Interviewer: The target is a plasmid stabilization protein from the Telluria group: MAKLVWIESGWADAEHIFDFLAQTNPTHAAATLKNIRDALDILKHAPQIGRPAAKNCRELLIGRHHGGYTAVYRYDATTDMVLILKIRSQRQLPSS

The starting binder is: GFRRLRRAYRRVRRRPGRIDRRDVERLLRLAARVRRRAGVPRAQRRLFRKFARAIRALLANPREAFAILDDLFDVFFGDDLADALAAARRR

Predicted complex (target, then binder):
Amino acid sequence: MAKLVWIESGWADAEHIFDFLAQTNPTHAAATLKNIRDALDILKHAPQIGRPAAKNCRELLIGRHHGGYTAVYRYDATTDMVLILKIRSQRQLPSS
Amino acid sequence: GFRRLRRAYRRVRRRPGRIDRRDVERLLRLAARVRRRAGVPRAQRRLFRKFARAIRALLANPREAFAILDDLFDVFFGDDLADALAAARRR
Repeated sequence: MAKLVWIESGWADAEHIFDFLAQTNPTHAAATLKNIRDALDILKHAPQIGRPAAKNCRELLIGRHHGGYTAVYRYDATTDMVLILKIRSQRQLPSS
Repeated sequence: GFRRLRRAYRRVRRRPGRIDRRDVERLLRLAARVRRRAGVPRAQRRLFRKFARAIRALLANPREAFAILDDLFDVFFGDDLADALAAARRR
């Protein structure tokens, strides 16, 4: 199985998501991060399941109950590692 | 570090109505050791301080604190910390 590794930018996004949600509901914030982490487990077994994106990255759509997130990751076959580069809320997409 | 913290938390989690100050102090000491490990990304370290805040809340608000801690344990300590430490030792 591939190893799942969060780099600094991935952890920074996790922190920002937690801080935003925890302003109103800290238990929801923790549950959201757990849900994101659990959804990424598929990448340990199927690292190429995410849709292709720029610069040899892939995107995995993650949803649970009230919207979703997109994980941007890269699979390094040499080390058998999945690097979690960004976690974006789908609700943070530009609004008109 | 991590295995001791996880084991200590599970012991407390099995008896949530009997938490005392010594339980909290032990959990905080073990969490501080995990937090200070070298090579941890700064954002991960900052997020881990929120884990410690929930430990401090165990006596006053155990239901909410346990809900937060259960979920954050999975985020920090599923399988990635042990694997990252093993990878860091191979140079």

Designer: All structures and shifts in binding here are computed predictions, unconfirmed by measurement.

Interviewer: What do the binder changes Leu47Trp, Lys50Asn and Ile68Arg do to the interaction?

Designer: They are predicted to loosen it greatly, leaving no reliable pose. Leu47 sits against the target's Trp11, Phe18 and Leu33, where tryptophan may be too bulky. Asparagine cannot keep Lys50's salt bridges to target Glu15 and Asp19, and arginine puts charge where Ile68 meets target Pro26, Thr27 and Ala30.

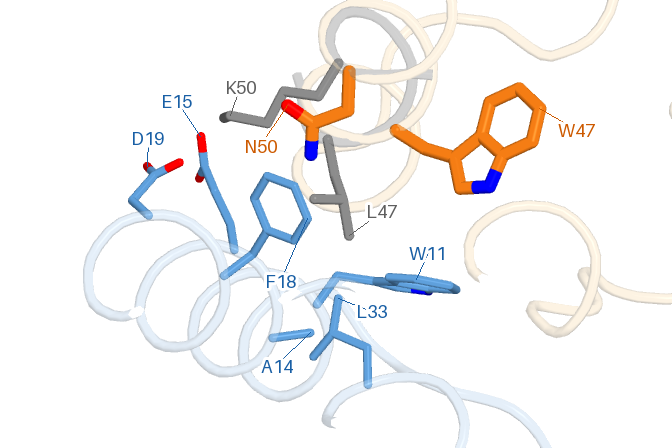
Leu47Trp and Lys50Asn overlaid on the earlier pose near target Trp11, Glu15, Phe18 and Asp19, with old side chains gray, new ones orange and target residues blue. These views use one predicted model apiece and draw its polar contacts as dashes; the text follows the consensus of the predictions, so the two can differ.

Interviewer: True or false: a candidate with Gln44Trp, Lys50Arg, Asp71Gln and Asp83Gly binds about as well as the working design?

Designer: False; predicted binding is far worse. Gln44 normally lies against target Trp11, and Asp71 against target Ala30, Ala31 and Lys34. Larger replacements could crowd both spots, but no dependable structure shows this.

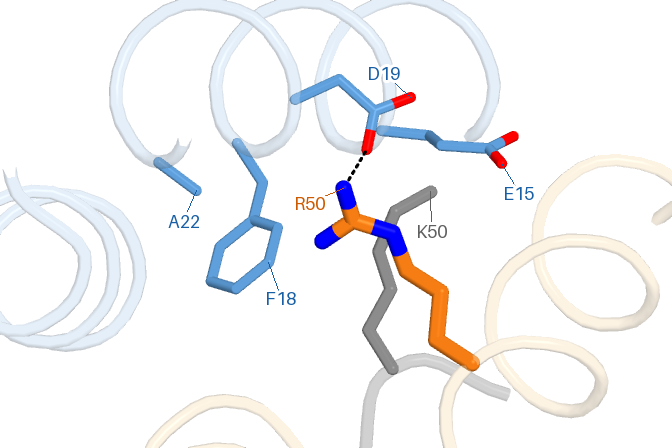
Lys50Arg beside target Glu15, Phe18 and Asp19.

Interviewer: Which binds more tightly, the working design or one with Pro41Val, Glu64Pro and Asp83Met?

Designer: The working design, by a wide predicted margin. Pro41 rests on target Glu8 and Trp11, and Glu64 on target Thr27. Removing the loop's proline while adding one to helix 4 may disturb both.

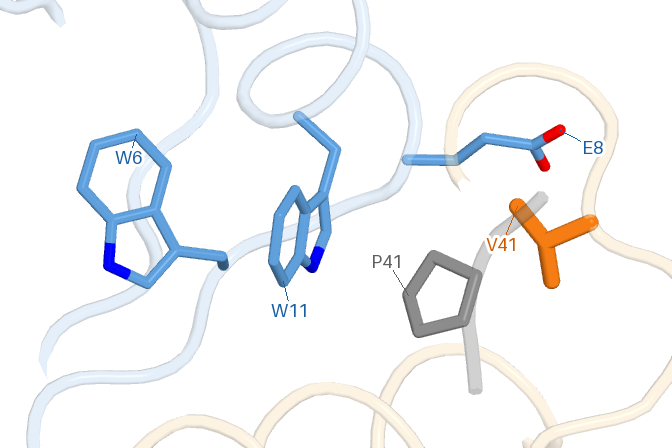
Pro41Val near target Trp6, Glu8 and Trp11.

Interviewer: How do Glu64Gly, Leu72Pro, Phe76Ala and Asp79Leu affect binding strength?

Designer: Computed strength falls steeply. Proline probably disrupts helix 4 where Leu72 meets target Phe18 and Ala30. The candidate also gives up Phe76's ring against target Trp11 and Asp79's salt bridge to target Arg37.

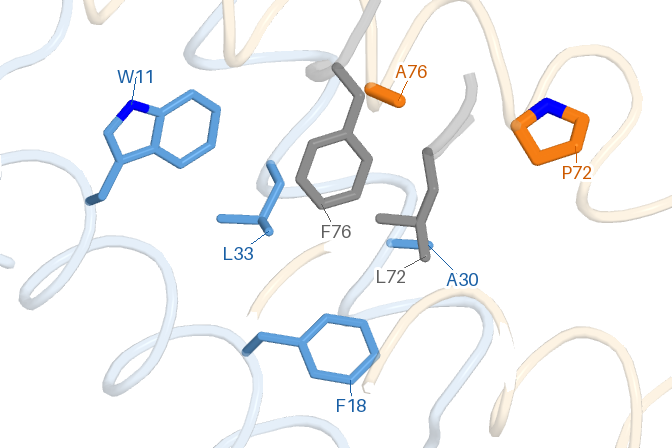
Leu72Pro and Phe76Ala on the earlier pose, with target Trp11, Phe18 and Ala30.

Interviewer: What's the outcome of Pro41Arg, Gln44Met and Leu72Ile?

Designer: A large predicted reduction, with no settled pose. Pro41 and Gln44 both touch target Trp11, so two of its neighbours change together. Isoleucine's different branching may also fit poorly beside target Phe18.

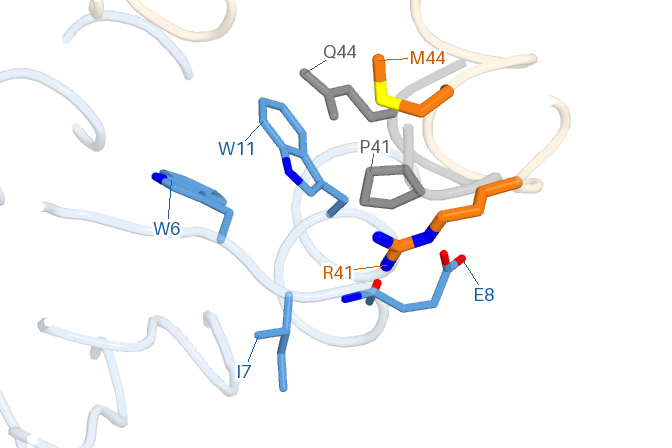
Pro41Arg and Gln44Met on the earlier pose, with target Glu8 and Trp11.

Interviewer: Do Leu72Ile, Asp79Arg and Ala87Gln give the target a stronger partner?

Designer: No, a much weaker one is predicted. Asp79 pairs with target Arg37, so reversing its charge plausibly turns attraction into repulsion. The recurring Leu72Ile could contribute too.

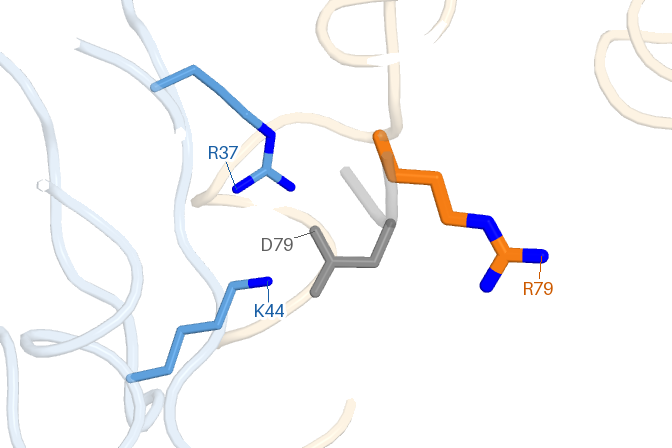
Asp79Arg on the earlier pose, with target Arg37 and Lys44.

Interviewer: What do Leu72Met, Gly78Tyr and Ala87Lys do to the interaction?

Designer: They loosen the modelled interaction severely, and the binder's placement becomes uncertain. Methionine may fill Leu72's spot less snugly. Gly78 only grazes target Arg37, but its loop may not accommodate a large ring.

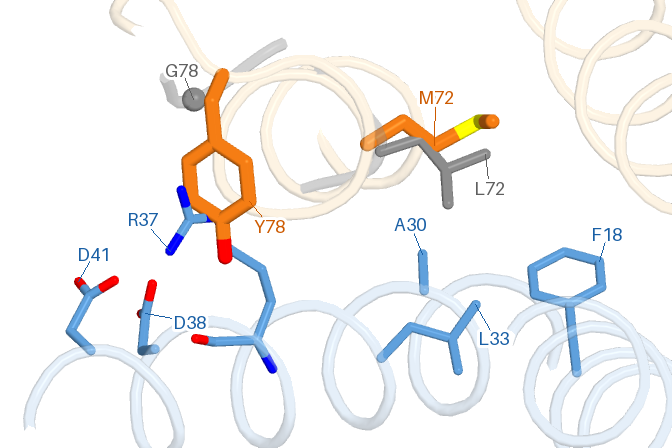
Gly78Tyr and Leu72Met on the earlier pose, with target Phe18, Ala30 and Arg37.

Interviewer: True or false: Phe48Leu, Arg53Asp, Asp74Glu and Ala86Arg leave binding about equal?

Designer: True, as predicted, so the starting binder remains the working design. Of these positions, only 74 steadily touches the target. Glutamate there still lies against target Lys34, but loses that salt bridge and a backbone hydrogen bond to target Arg37. Lys50's bridge to target Glu15 also goes, suggesting some polar contacts are dispensable.

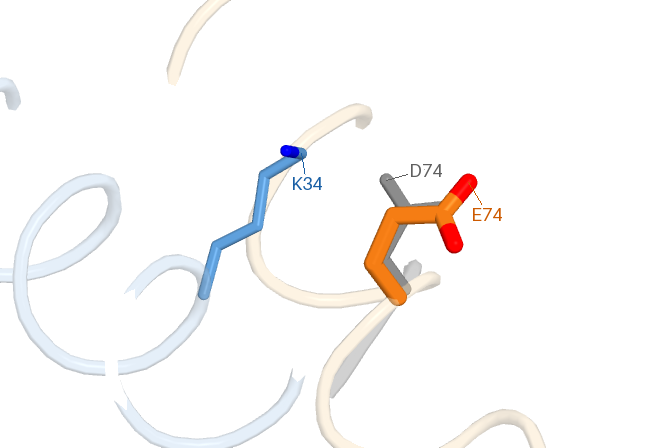
Asp74Glu beside target Lys34.

Interviewer: Compare a candidate carrying Ala43Lys, Ala67His and Ile68Phe with the working design. Which binds more tightly?

Designer: The prediction strongly favors the working design. Ala43 nestles against target Trp11 and Ala12, while Ala67 and Ile68 lie by target Thr27. All three side chains grow, so crowding is a reasonable guess.

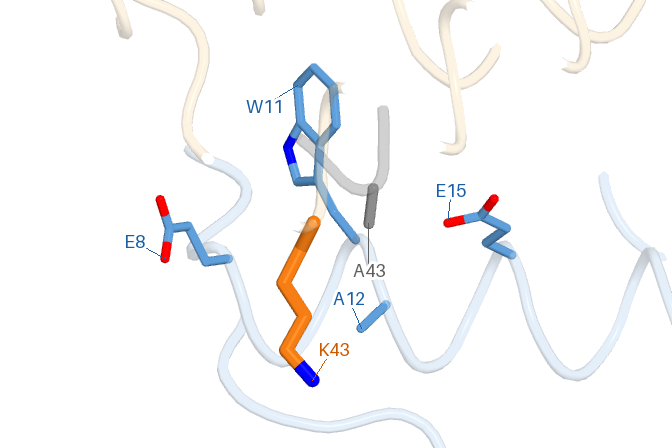
Ala43Lys among target Glu8, Trp11, Ala12 and Glu15.

Interviewer: What impact do Gln44Val, Glu64Asp, Ile68Ser and Asp71Thr have?

Designer: Expected binding strength drops sharply. Glu64, Ile68 and Asp71 line helix 4 along the target's stretch from Pro26 to Lys34. No clear pose emerges, but serine probably covers that surface less well than isoleucine.

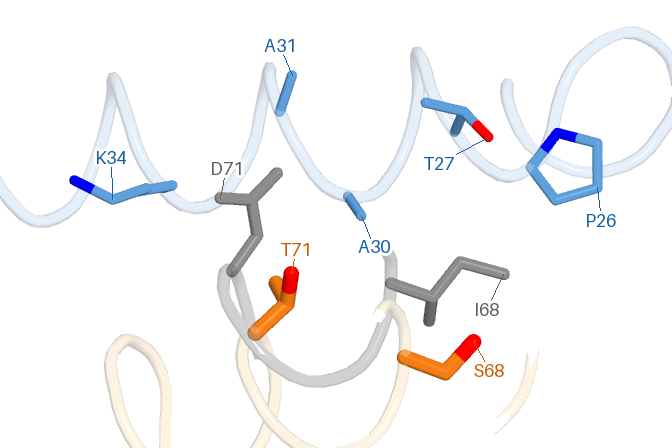
Asp71Thr and Ile68Ser near target Pro26, Thr27, Ala30 and Lys34.

Interviewer: What comes of Phe73Leu, Gly78Asp and Arg91Ala?

Designer: A predicted improvement, and all three enter the working design. Where glycine only brushes target Arg37, Asp78 forms salt bridges with both target Arg37 and Lys44. Positions 73 and 91 have no stable contact before or after, so charge pairing is the likeliest explanation, though it is not tested alone.

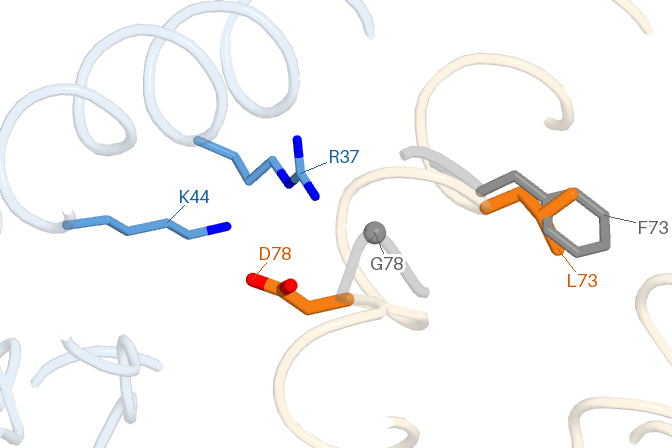
Gly78Asp and Phe73Leu with target Arg37 and Lys44.

Interviewer: Do Gln44Ile, Leu47Val, Asp78Thr and Asp80Arg make a stronger partner than that?

Designer: No, a far weaker one in the prediction. Asp78 and Asp80 both pair with target Lys44, and this neutralizes one and reverses the other. Valine may also be too short for Leu47's hydrophobic site.

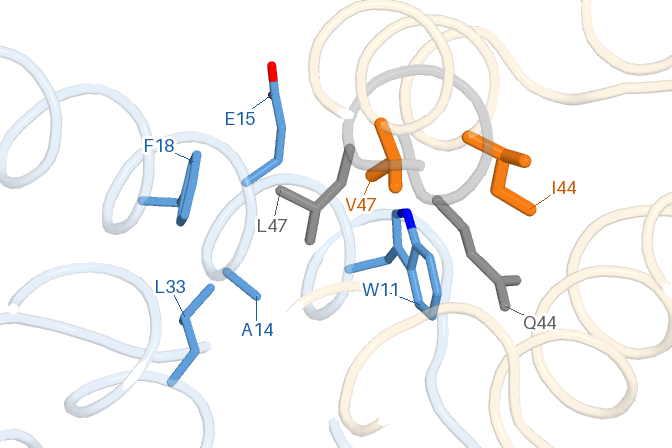
Leu47Val and Gln44Ile near target Trp11, Phe18 and Leu33.

Interviewer: What do Gln44Val, Asp78Tyr and Asp80Tyr do to the interaction?

Designer: They are computed to loosen it greatly. Val44 still touches target Trp11, but the loop's salt bridges vanish: Tyr78 finds no lasting contact and Tyr80 only skims that tryptophan. Leu47 also loses target Leu33.

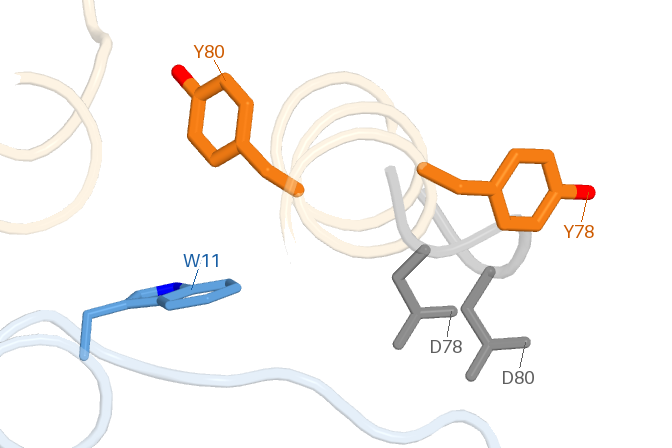
Asp80Tyr and Asp78Tyr with target Trp11, the old binder overlaid on the new pose.

Interviewer: True or false: with Gln44His, Lys50His and Phe76Met, binding stays about the same?

Designer: False; modelled binding is far worse. His44 hydrogen-bonds to target Trp11, but Met76 scarcely reaches that ring and Pro41 leaves it. His50 trades two salt bridges for a hydrogen bond to target Asp19. Arg46 gains a bridge to that aspartate, apparently without compensating.

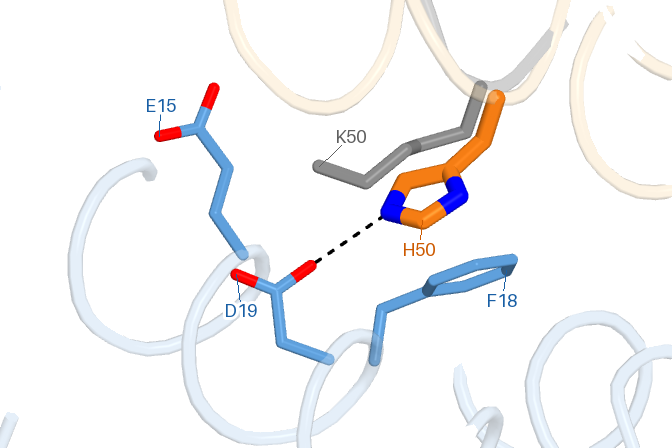
Lys50His beside target Glu15, Phe18 and Asp19.

Interviewer: Which holds tighter, the working design or a candidate with Arg42Lys, Ile68Asp, Leu72Ile and Val75Gln?

Designer: The working design is expected to, by far. Val75 sits against target Trp11, Leu33 and Lys34. Making both it and Ile68 polar probably spoils helix 4's hydrophobic face, though there is no trustworthy pose to inspect.

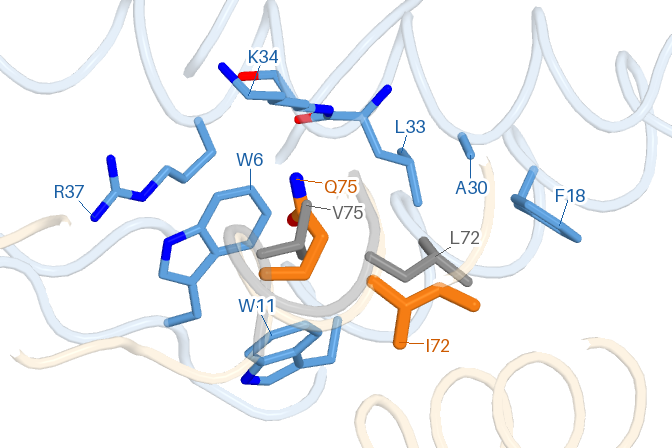
Val75Gln and Leu72Ile on the earlier pose, with target Trp11, Phe18, Leu33 and Lys34.

Interviewer: How do Gln44Arg, Lys50Arg, Asp71Tyr and Asp80Ser affect binding strength?

Designer: Predicted strength decreases greatly, and the binder shifts. Arg50 keeps lysine's salt bridges, but Tyr71 meets target Phe18 and Leu33 instead of Ala31 and Lys34. Arg44 and Ser80 hydrogen-bond to the target's backbone at Trp6 and Leu4, while Pro41 and Arg42 lose target Glu8. The new contacts seem a poor exchange.

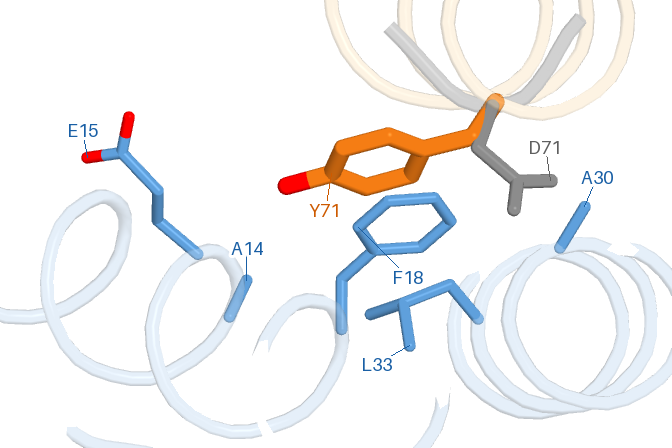
Asp71Tyr near target Phe18, Ala30 and Leu33, the old binder overlaid on the new pose.

Interviewer: What's the outcome of Ala8Leu, Ala43Pro, Gln44Arg and Glu64Ala?

Designer: A large computed reduction. Positions 42 and 43 both lose their backbone hydrogen bonds to target Glu8, plausibly because Pro43 has no amide hydrogen to donate and disturbs its neighbour. Ala64 also lacks glutamate's contact with target Thr27.

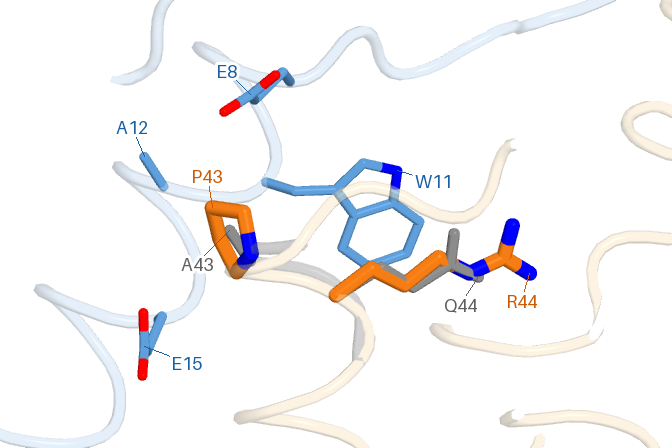
Ala43Pro and Gln44Arg near target Glu8, Trp11 and Ala12.

Interviewer: Do Arg42Pro, Ala43Gly, Ala84Gln and Arg90Leu give the target a stronger partner?

Designer: Yes, a stronger one is predicted, and all four join the working design. Pro42 rests against target Glu8 instead of hydrogen-bonding to it, Gly43 keeps its backbone bond there, and Arg46 adds a salt bridge. Proline often suits the start of a helix.

Helix 5 also engages. Unlike Arg90, Leu90 settles against target Asp76, Thr79 and Leu83, with a backbone hydrogen bond to target Arg74. Binder Asp83 pairs with target Lys3, and Gln84 lightly touches target Val5 and Trp6. Either region could supply the gain.

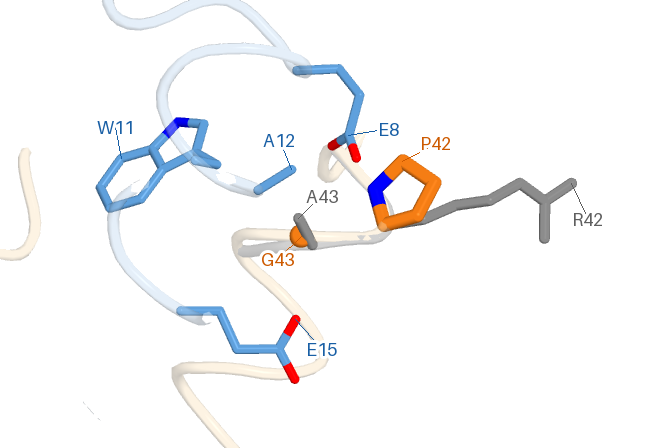
Ala43Gly and Arg42Pro near target Glu8, Trp11 and Ala12.

Interviewer: What do Gly43Asp, Leu47Tyr and Asp74Pro do to the interaction?

Designer: They loosen it drastically in the prediction, leaving no convincing pose. Asp43 could repel target Glu8, tyrosine may overfill Leu47's site, and proline may distort helix 4 where Asp74 meets target Lys34 and Arg37.

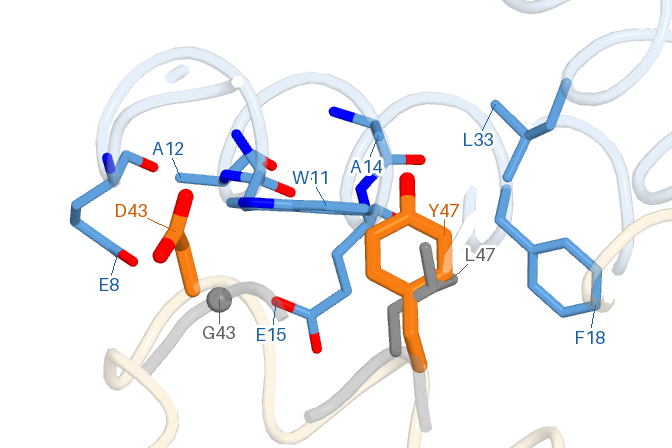
Leu47Tyr and Gly43Asp on the earlier pose, with target Glu8, Trp11, Phe18 and Leu33.

Interviewer: Which design comes out best overall?

Designer: The predictions favor the one combining Phe73Leu, Gly78Asp and Arg91Ala with Arg42Pro, Ala43Gly, Ala84Gln and Arg90Leu: GFRRLRRAYRRVRRRPGRIDRRDVERLLRLAARVRRRAGVPPGQRRLFRKFARAIRALLANPREAFAILDDLLDVFFDDDLADQLAAARLA

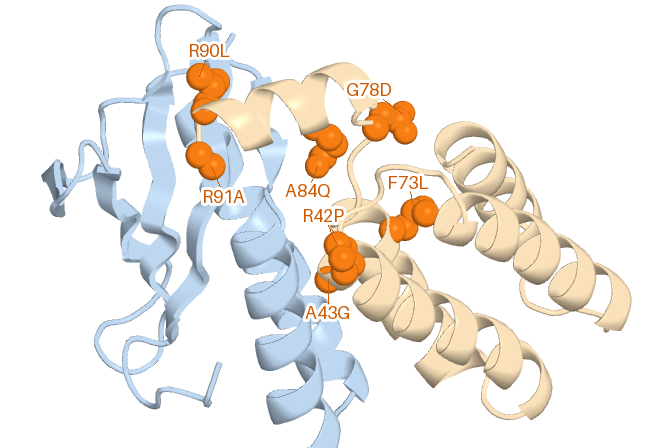
The final complex, with the target pale blue, the binder pale orange and side chains that differ from the start as orange spheres.

Interviewer: What does this target want from a binder?

Designer: The predictions favor a hydrophobic centre of Leu47, Ile68, Leu72, Val75 and Phe76, covering the target's Trp11, Phe18, Ala30 and Leu33. Beside it, positive Arg46 and Lys50 face the target's acidic Glu8, Glu15 and Asp19. Near target Glu8, they favor prolines at binder positions 41 and 42, then a small residue with a free backbone amide. On helix 5, acidic Asp83 and nonpolar Leu90 extend the interface onto the target's strands.

An acidic binder loop at 78 to 80 also looks useful near target Arg37 and Lys44, although its salt bridges are absent from the final model.

The predictions disfavor candidates that enlarge the central side chains or make them polar, strip the loop's acids, or put proline at 43 or in helix 4. Because every candidate combines several changes, each single-position preference remains an inference.